# Substitutions in a nanobody against a Bacteriovoracales Nudix protein

The target is a Nudix hydrolase domain-containing protein from Bacteriovoracales.

Target sequence: MPRSRPSPLNHELCYNNKVQQNNENLKAKKAQVVVFNKKNNNTYVLLLQTNKDRGEFWQNITGGVDEGESFHEGAKRELLEETGIDQEVHNTELSFQFHDRWGKDVTERVFWTLSDHSVVQISNDEHQDFQWVNVKDITQDHYKYPNNFQAFKESLKCLES

Starting nanobody, numbered sequentially: EVQLQASGGGFVQPGGSLRLSCAASGYTSDIYAIGWFRQAPGKEREFVSAISVRDPSETYYADSVKGRFTISRDNSKNTVYLQMNSLRAEDTATYYCAPAIYYDDSSGQLVFAYWGQGTQVTVSS

The two are predicted to dock like this:
């Protein structure tokens, strides 16, 4: 596939490690992390499977950002906690706002990383399995939620830019 | 992908009014609602209001704006409006509109994404 030509602005945003400080008084915050690995000229994305009591569906890393923590700090912590991978994460321009019928708001920001290795130590608190899937084979059907698939697509654009 | 453009911001005194517009391009049946959010410096985006694509009478408001703001839609123009009355200094923010790309019936949760440029609203005496 021909690679789209990156613009200077898109490149800076995809590889910028700084995150904006958030006002934590008003909203819950979450971070999503899309994890890639390259092997034998192929690119793979990491999917985690939720436990039985959470529905046994596949997703990217996602978790709460703690009080006093930036989105970037939370993303790195969740990556480490859920997979054992201790690497820098990179921002995307993608964020989601969740609003429920009780007026609760959640802000979720999307990060990505290219892992140096494929070793994963899942946290059994939330997940029961993992898999590496060739990015060429990923479709919306791999994910339960559309926002996870959108996060994958945006992160892949960032990786390939 | 849908693209939403917010406009109509400006400078206004407390007690004044402004009307924001959200124009859509690439609008599709996958959009469940169009929502307004705002972000003041140093804060995260916060929900302001939303209107259902399927049923324009189905509207939602944050408690902080109920009775002062009215969301509406002109079906013939693919445009959503936010009428802001009785503006206060704390309404000062950049206002964004965004589509809800997902609705979870069990939780009643709307998920908004695809943020365009916002429009600045400044309320100051």
């Amino acid at each position: 596939m021909p690679r789209s030509r990156p613009s200077p602005l898109n490149h800076e945003l995809c590889y910028n490690n700084k995150v904006q400080q958030n006002n934590e008084n008003l909203k819950a915050k979450k971070a999503q992390v899309v994890v890639f690995n390259k092997k034998n000229n192929n690119t793979y994305v990491l999917l985690l499977q939720t436990n039985k009591d959470r529905g046994e569906f596949w997703q990217n890393i996602t978790g709460g950002v703690d009080e006093g923590e930036s989105f970037h700090e939370g993303a790195k912590r969740e990556l480490l906690e859920e997979t054992g991978i201790d690497q820098e994460v990179h921002n995307t321009e993608l964020s989601f706002q969740f609003h429920d019928r009780w007026g609760k708001d959640v802000t979720e920001r999307v990060f990505w990383t290219l892992s140096d290795h494929s070793v994963v130590q899942i946290s059994n608190d939330e997940h029961q399995d993992f898999q590496w899937v060739n990015v060429k084979d990923i479709t919306q059907d791999h994910y339960k939620y559309p926002n996870n698939f959108q996060a994958f697509k945006e992160s892949l654009k960032c990786l390939e830019s | 992908e849908v693209q939403l453009q917010a406009s109509g911001g400006g400078f206004v005194q407390p007690g004044g009014s402004l009307r924001l517009s959200c124009a859509a391009s690439g609008y599709t049946s996958d959009i469940y609602a169009i929502g307004w959010f705002r972000q003041a410096p140093g804060k995260e985006r916060e929900f302001v209001s939303a209107i259902s694509v399927r049923d324009p009478s189905e509207t939602y408001y944050a408690d902080s704006v109920k009775g002062r703001f009215t969301i509406s839609r002109d079906n013939s123009k693919n445009t959503v409006y936010l009428q802001m009355n009785s503006l206060r200094a704390e309404d000062t923010a950049t206002y964004y509109c965004a589509p809800a790309i997902y609705y979870d019936d069990s939780s009643g949760q709307l998920v908004f994404a695809y943020w365009g440029q916002g429009t600045q609203v400044t309320v100051s005496s």

Every structure and binding outcome here is computed, and nothing has been measured.

## Q109P

What does proline do at binder position 109, in CDR3?

It is predicted to be very damaging, so the starting design remains the incumbent. Q109 rests against target F98 and D100, whereas the proline design cannot be placed reliably. Proline's rigid ring may distort the neighbouring backbone, which hydrogen-bonds to a target strand.

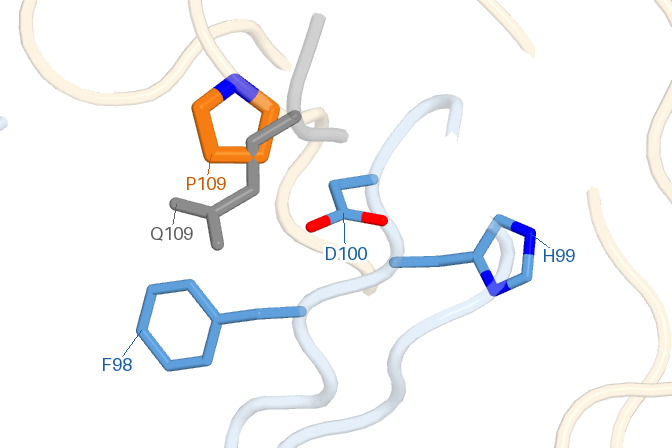
Q109P on the earlier pose near target F98, H99 and D100, with the old side chain gray, the new one orange and the target blue. Only one of the repeated predictions is pictured each time, with dashes for its possible hydrogen bonds; the text goes by what most predictions agree on, which may be fewer bonds.

## S107R, G108K and V111I

How do three larger CDR3 side chains fare together?

Predicted affinity is much higher, and all three enter the incumbent. In a shifted pose, binder K108 lies against target R101 and W102 and forms a backbone hydrogen bond with R101, which glycine only grazed. Binder I111 keeps valine's contacts with target F96 and F98 and adds N147, while R107, like serine, touches the target lightly. Binder D104 gains a hydrogen bond to target Y145. Broader packing probably helps, but no single substitution can take the credit.

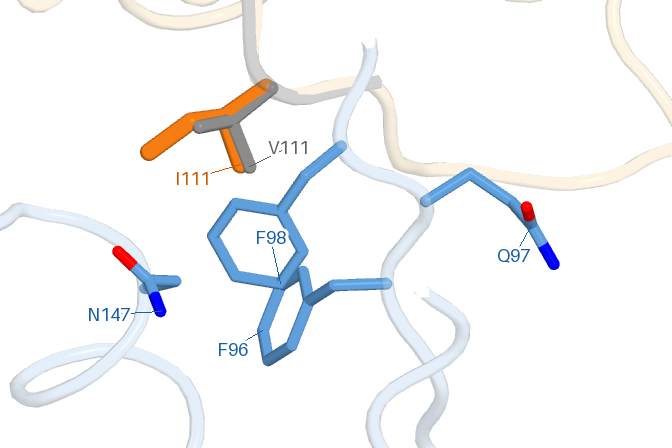
V111I beside target F96, Q97, F98 and N147, with the old binder overlaid on the new pose.

## R54Y, Y102R and L110D

What follows from pairing R54Y in CDR2 with Y102R and L110D in CDR3?

The design is predicted to bind far worse and is dropped. No dependable pose emerges. Binder R54 had no stable contact, but Y102 sat against target Y145 and P146, and L110 bonded to H99 through its backbone. Replacing these uncharged residues with charges is a plausible, unisolated cause.

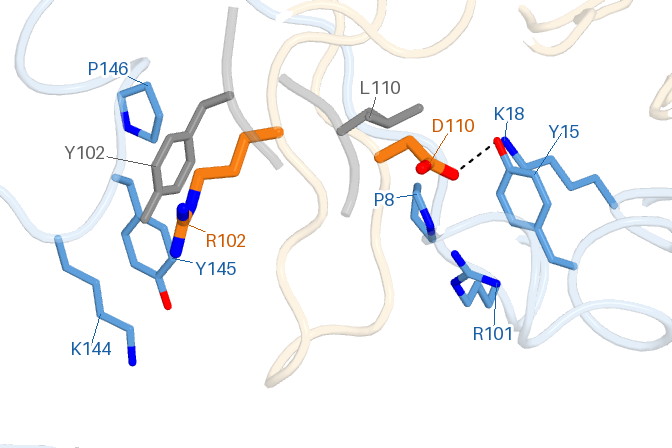
L110D and Y102R with nearby target residues, including R101, Y145 and P146.

## E58D, K108G and I111T

What if binder E58 in CDR2 is shortened along with K108 and I111?

This is expected to hurt, and the incumbent stands. G108 keeps the backbone bond to target R101 but loses the packing against R101 and W102. The smaller, polar T111 no longer reaches target N147, and binder D104 loses its bond to Y145. D58 merely brushes the target's N-terminus. The CDR3 losses probably matter most.

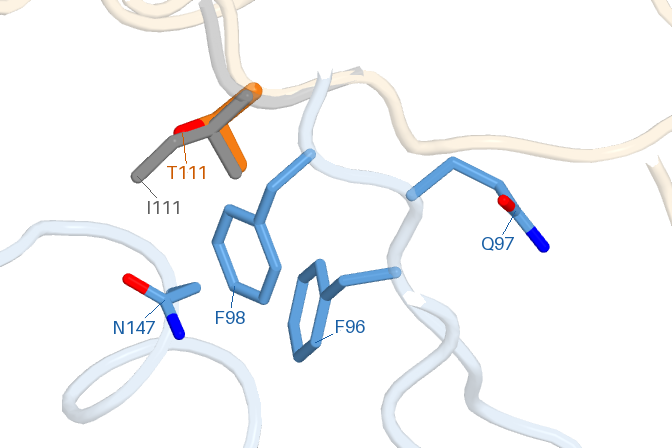
I111T beside target F96, Q97, F98 and N147.

## D104V

Can valine replace the aspartate at binder position 104 in CDR3?

The modelled interaction gets much weaker, so D104 stays. Aspartate hydrogen-bonds to target Y145 and sits against it, while valine, unable to form that side-chain bond, only skims it. The pose moves and binder K108 leaves target W102, suggesting that D104 helps position the loop.

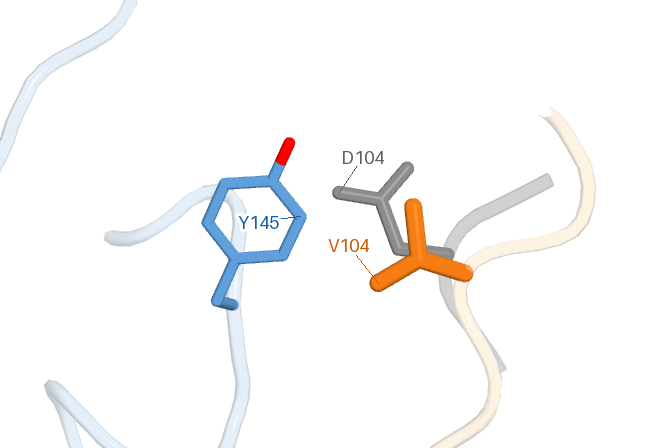
D104V next to target Y145.

## E58Q

Does removing the charge from binder E58 matter?

The substitution is predicted to be tolerated, with little change, and is not kept. Neither glutamate nor glutamine holds a lasting target contact, which probably explains the indifference.

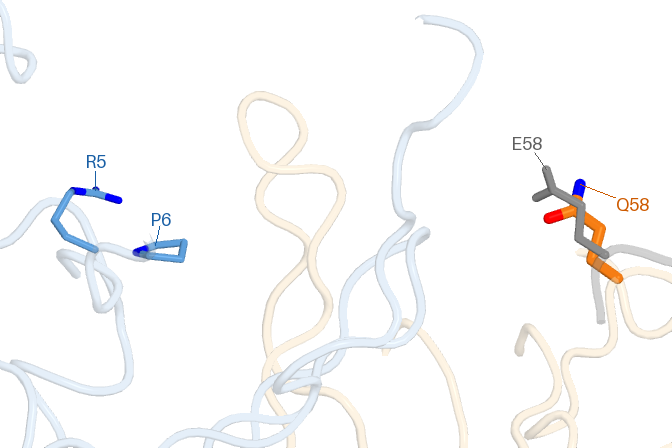
E58Q near target R5 and P6.

## R107T

How does threonine compare with binder R107?

Predicted affinity is lower, and arginine is retained. Both lightly touch target D100 and W102, but only arginine reaches Y145. The pose shifts, separating binder framework E44 from target K29. Arginine's length or charge may steady the arrangement, though such faint contacts explain little.

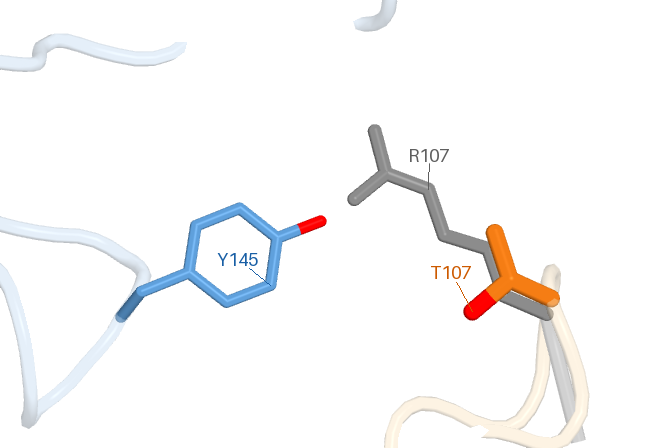
R107T near target Y145.

## L110H

What happens when histidine replaces binder L110?

It is predicted to be advantageous, and H110 joins the incumbent. Both residues make the same backbone hydrogen bond with target H99, so the contacts do not explain the gain.

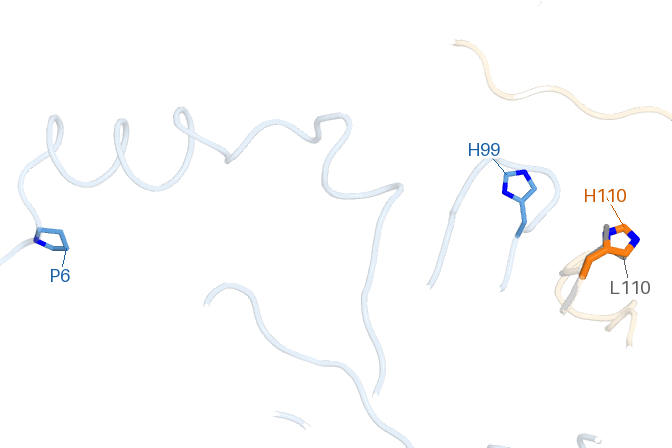
L110H near target P6 and H99.

## Y102L, Y103F and D104M

How does a more hydrophobic run of three CDR3 residues perform?

It is predicted to be severely damaging and is discarded. The model finds no reliable placement. The substitutions remove binder Y102's ring from target Y145 and P146, D104's hydrogen-bonding group from Y145, and the hydroxyl from Y103, which only grazed R101. Given the D104V result, losing aspartate may be enough, but the effects cannot be separated.

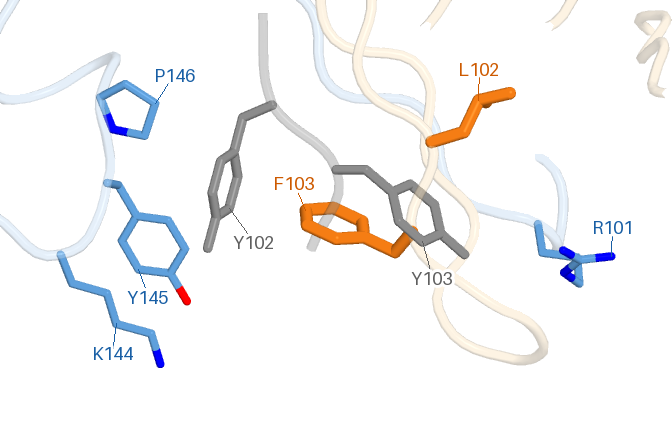
Y102L and Y103F on the earlier pose, near target R101, K144, Y145 and P146.

## I101V

What is the effect of trimming one carbon from binder I101 in CDR3?

The design is predicted to bind much worse, so isoleucine remains. I101 makes light contact with target F96 and P146, and valine keeps no consistent contact. Reach may matter here, although the penalty is larger than these contacts suggest.

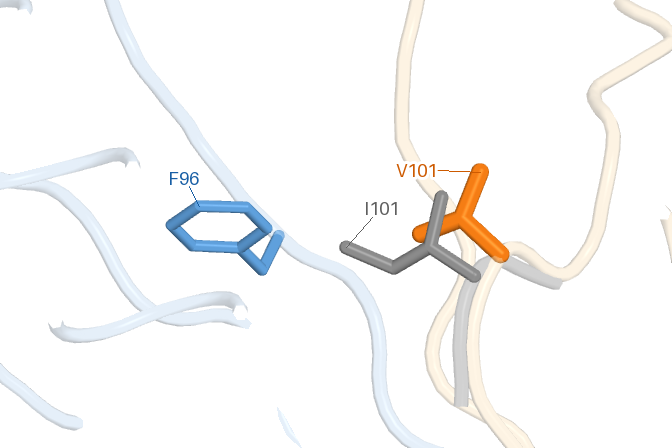
I101V beside target F96.

## Y114V

What does valine do in place of binder Y114, at the end of CDR3?

The modelled interaction gets stronger, and V114 is carried forward. Tyrosine's hydrogen bond to target Q150 disappears, but in a shifted pose V114 forms a backbone bond with target S95. Binder E1 now hydrogen-bonds to Q150 and makes a salt bridge with K153. These gains appear to outweigh the loss of binder W115's contacts with target S95 and Q97, and of E44's with F71. Removing the bulky ring may allow this rearrangement.

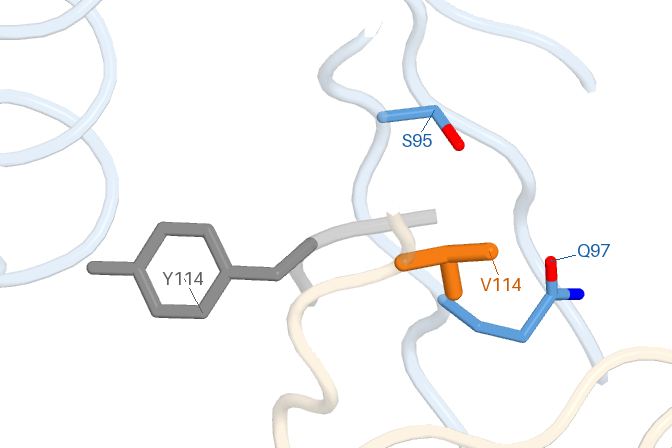
Y114V near target S95 and Q97, with the old binder overlaid on the new pose.

## R54E

Does reversing the charge at binder position 54 make a difference?

Predicted affinity is essentially unchanged, and the incumbent stays. Neither side chain engages the target consistently. Binder E58 gains a bond to the backbone of target N10, and H110 meets P8, without evident benefit.

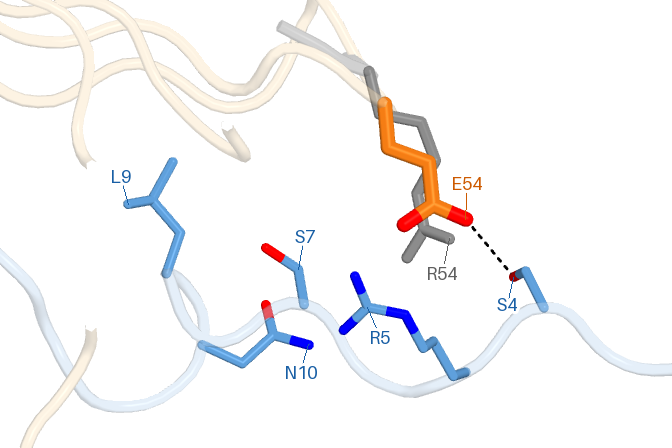
R54E near target S4, R5, S7, L9 and N10.

## A33L

How does a larger side chain fare at binder position 33 in CDR1?

Leucine is predicted to be tolerated, with no clear gain, and is not adopted. Like alanine, it finds no stable target partner. Binder H110 loses contact with target L13 at no apparent cost.

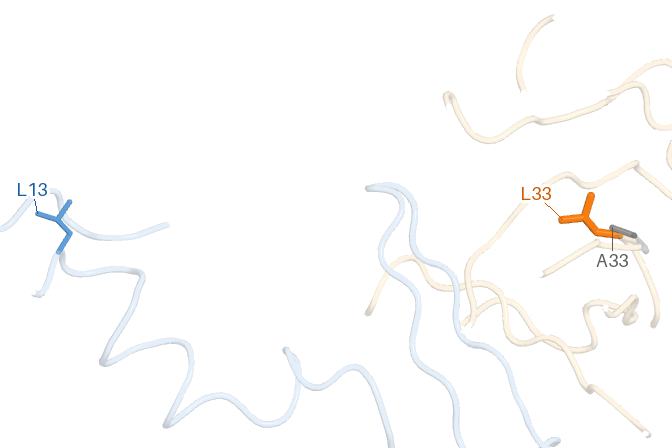
A33L near target L13.

## I101T

Can polar threonine stand in for binder I101?

It is expected to hurt badly, and I101 is kept. In the current pose, isoleucine nestles against target F96 and N147, whereas threonine only brushes Q150. Binder R45 also loses its backbone bond to target Q97. Together with valine, this suggests that the site needs isoleucine's hydrophobic bulk.

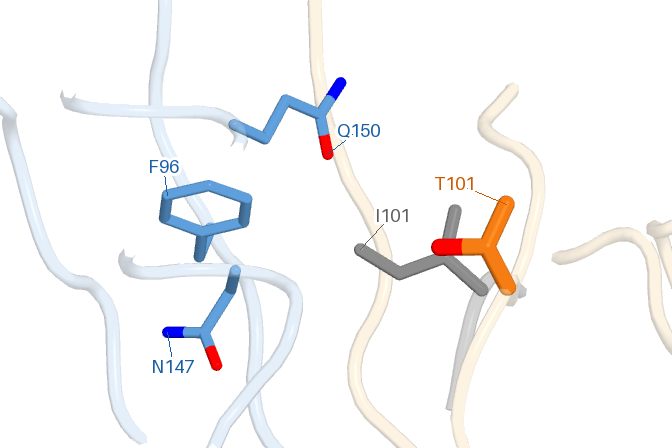
I101T beside target F96, N147 and Q150.

## H110F

What if phenylalanine replaces binder H110?

The design is predicted to bind worse, leaving the incumbent in place. The backbone bond to target H99 survives, but contact with L13 goes, the pose shifts, and binder E1 loses its salt bridge to K153. Since A33L lost the L13 contact harmlessly, the shift is the likelier cause. Histidine's advantage over both leucine and phenylalanine may reflect its polarity.

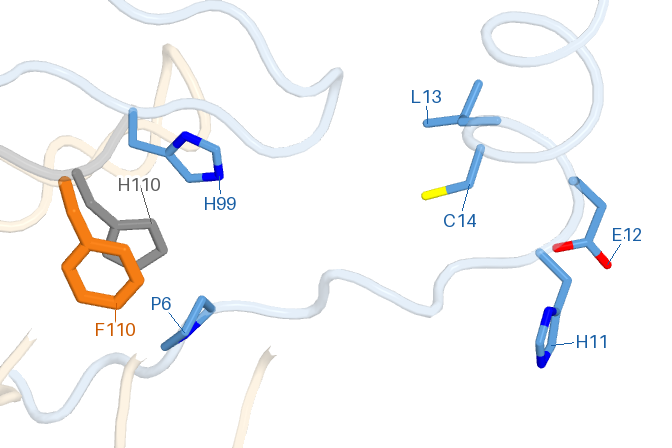
H110F near target P6, H11, E12, L13, C14 and H99.

## What the target wants from a binder

The best design carries S107R, G108K, L110H, V111I and Y114V, and is predicted to bind far better than the start.

Final sequence: EVQLQASGGGFVQPGGSLRLSCAASGYTSDIYAIGWFRQAPGKEREFVSAISVRDPSETYYADSVKGRFTISRDNSKNTVYLQMNSLRAEDTATYYCAPAIYYDDSRKQHIFAVWGQGTQVTVSS

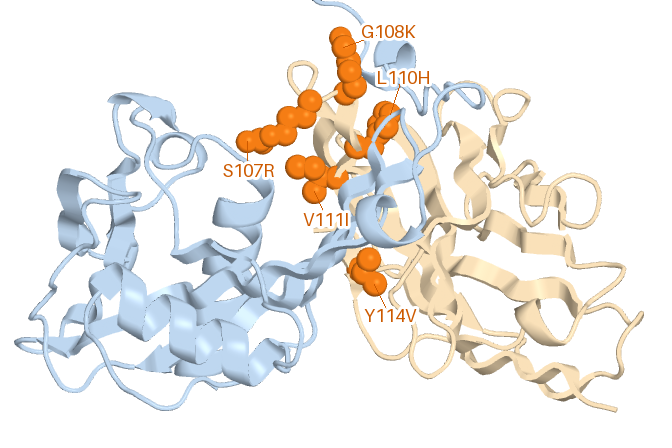
The final complex, with the target pale blue, the binder pale orange and the substituted side chains as orange spheres.

The predictions favor a CDR3 that runs along the target strand and adjoining loop, with binder residues 108, 110, 112 and 114 making backbone bonds to target R101, H99, Q97 and S95. They favor isoleucine at binder 101 against target F96, and aspartate at 104 near target Y145. Histidine suits 110, arginine beats threonine at 107, and valine beats tyrosine at 114.

Binder K108 against target W102, I111 against F96 and F98, and Y102 against Y145 and P146 also look useful, though these positions were only changed in combinations. In the framework, binder E1, E44 and E46 complement target K153, K29 and K27.

The predictions argue against proline at binder 109, smaller side chains at 101, valine at 104 and phenylalanine at 110. Single substitutions at 33, 54 and 58 make little predicted difference.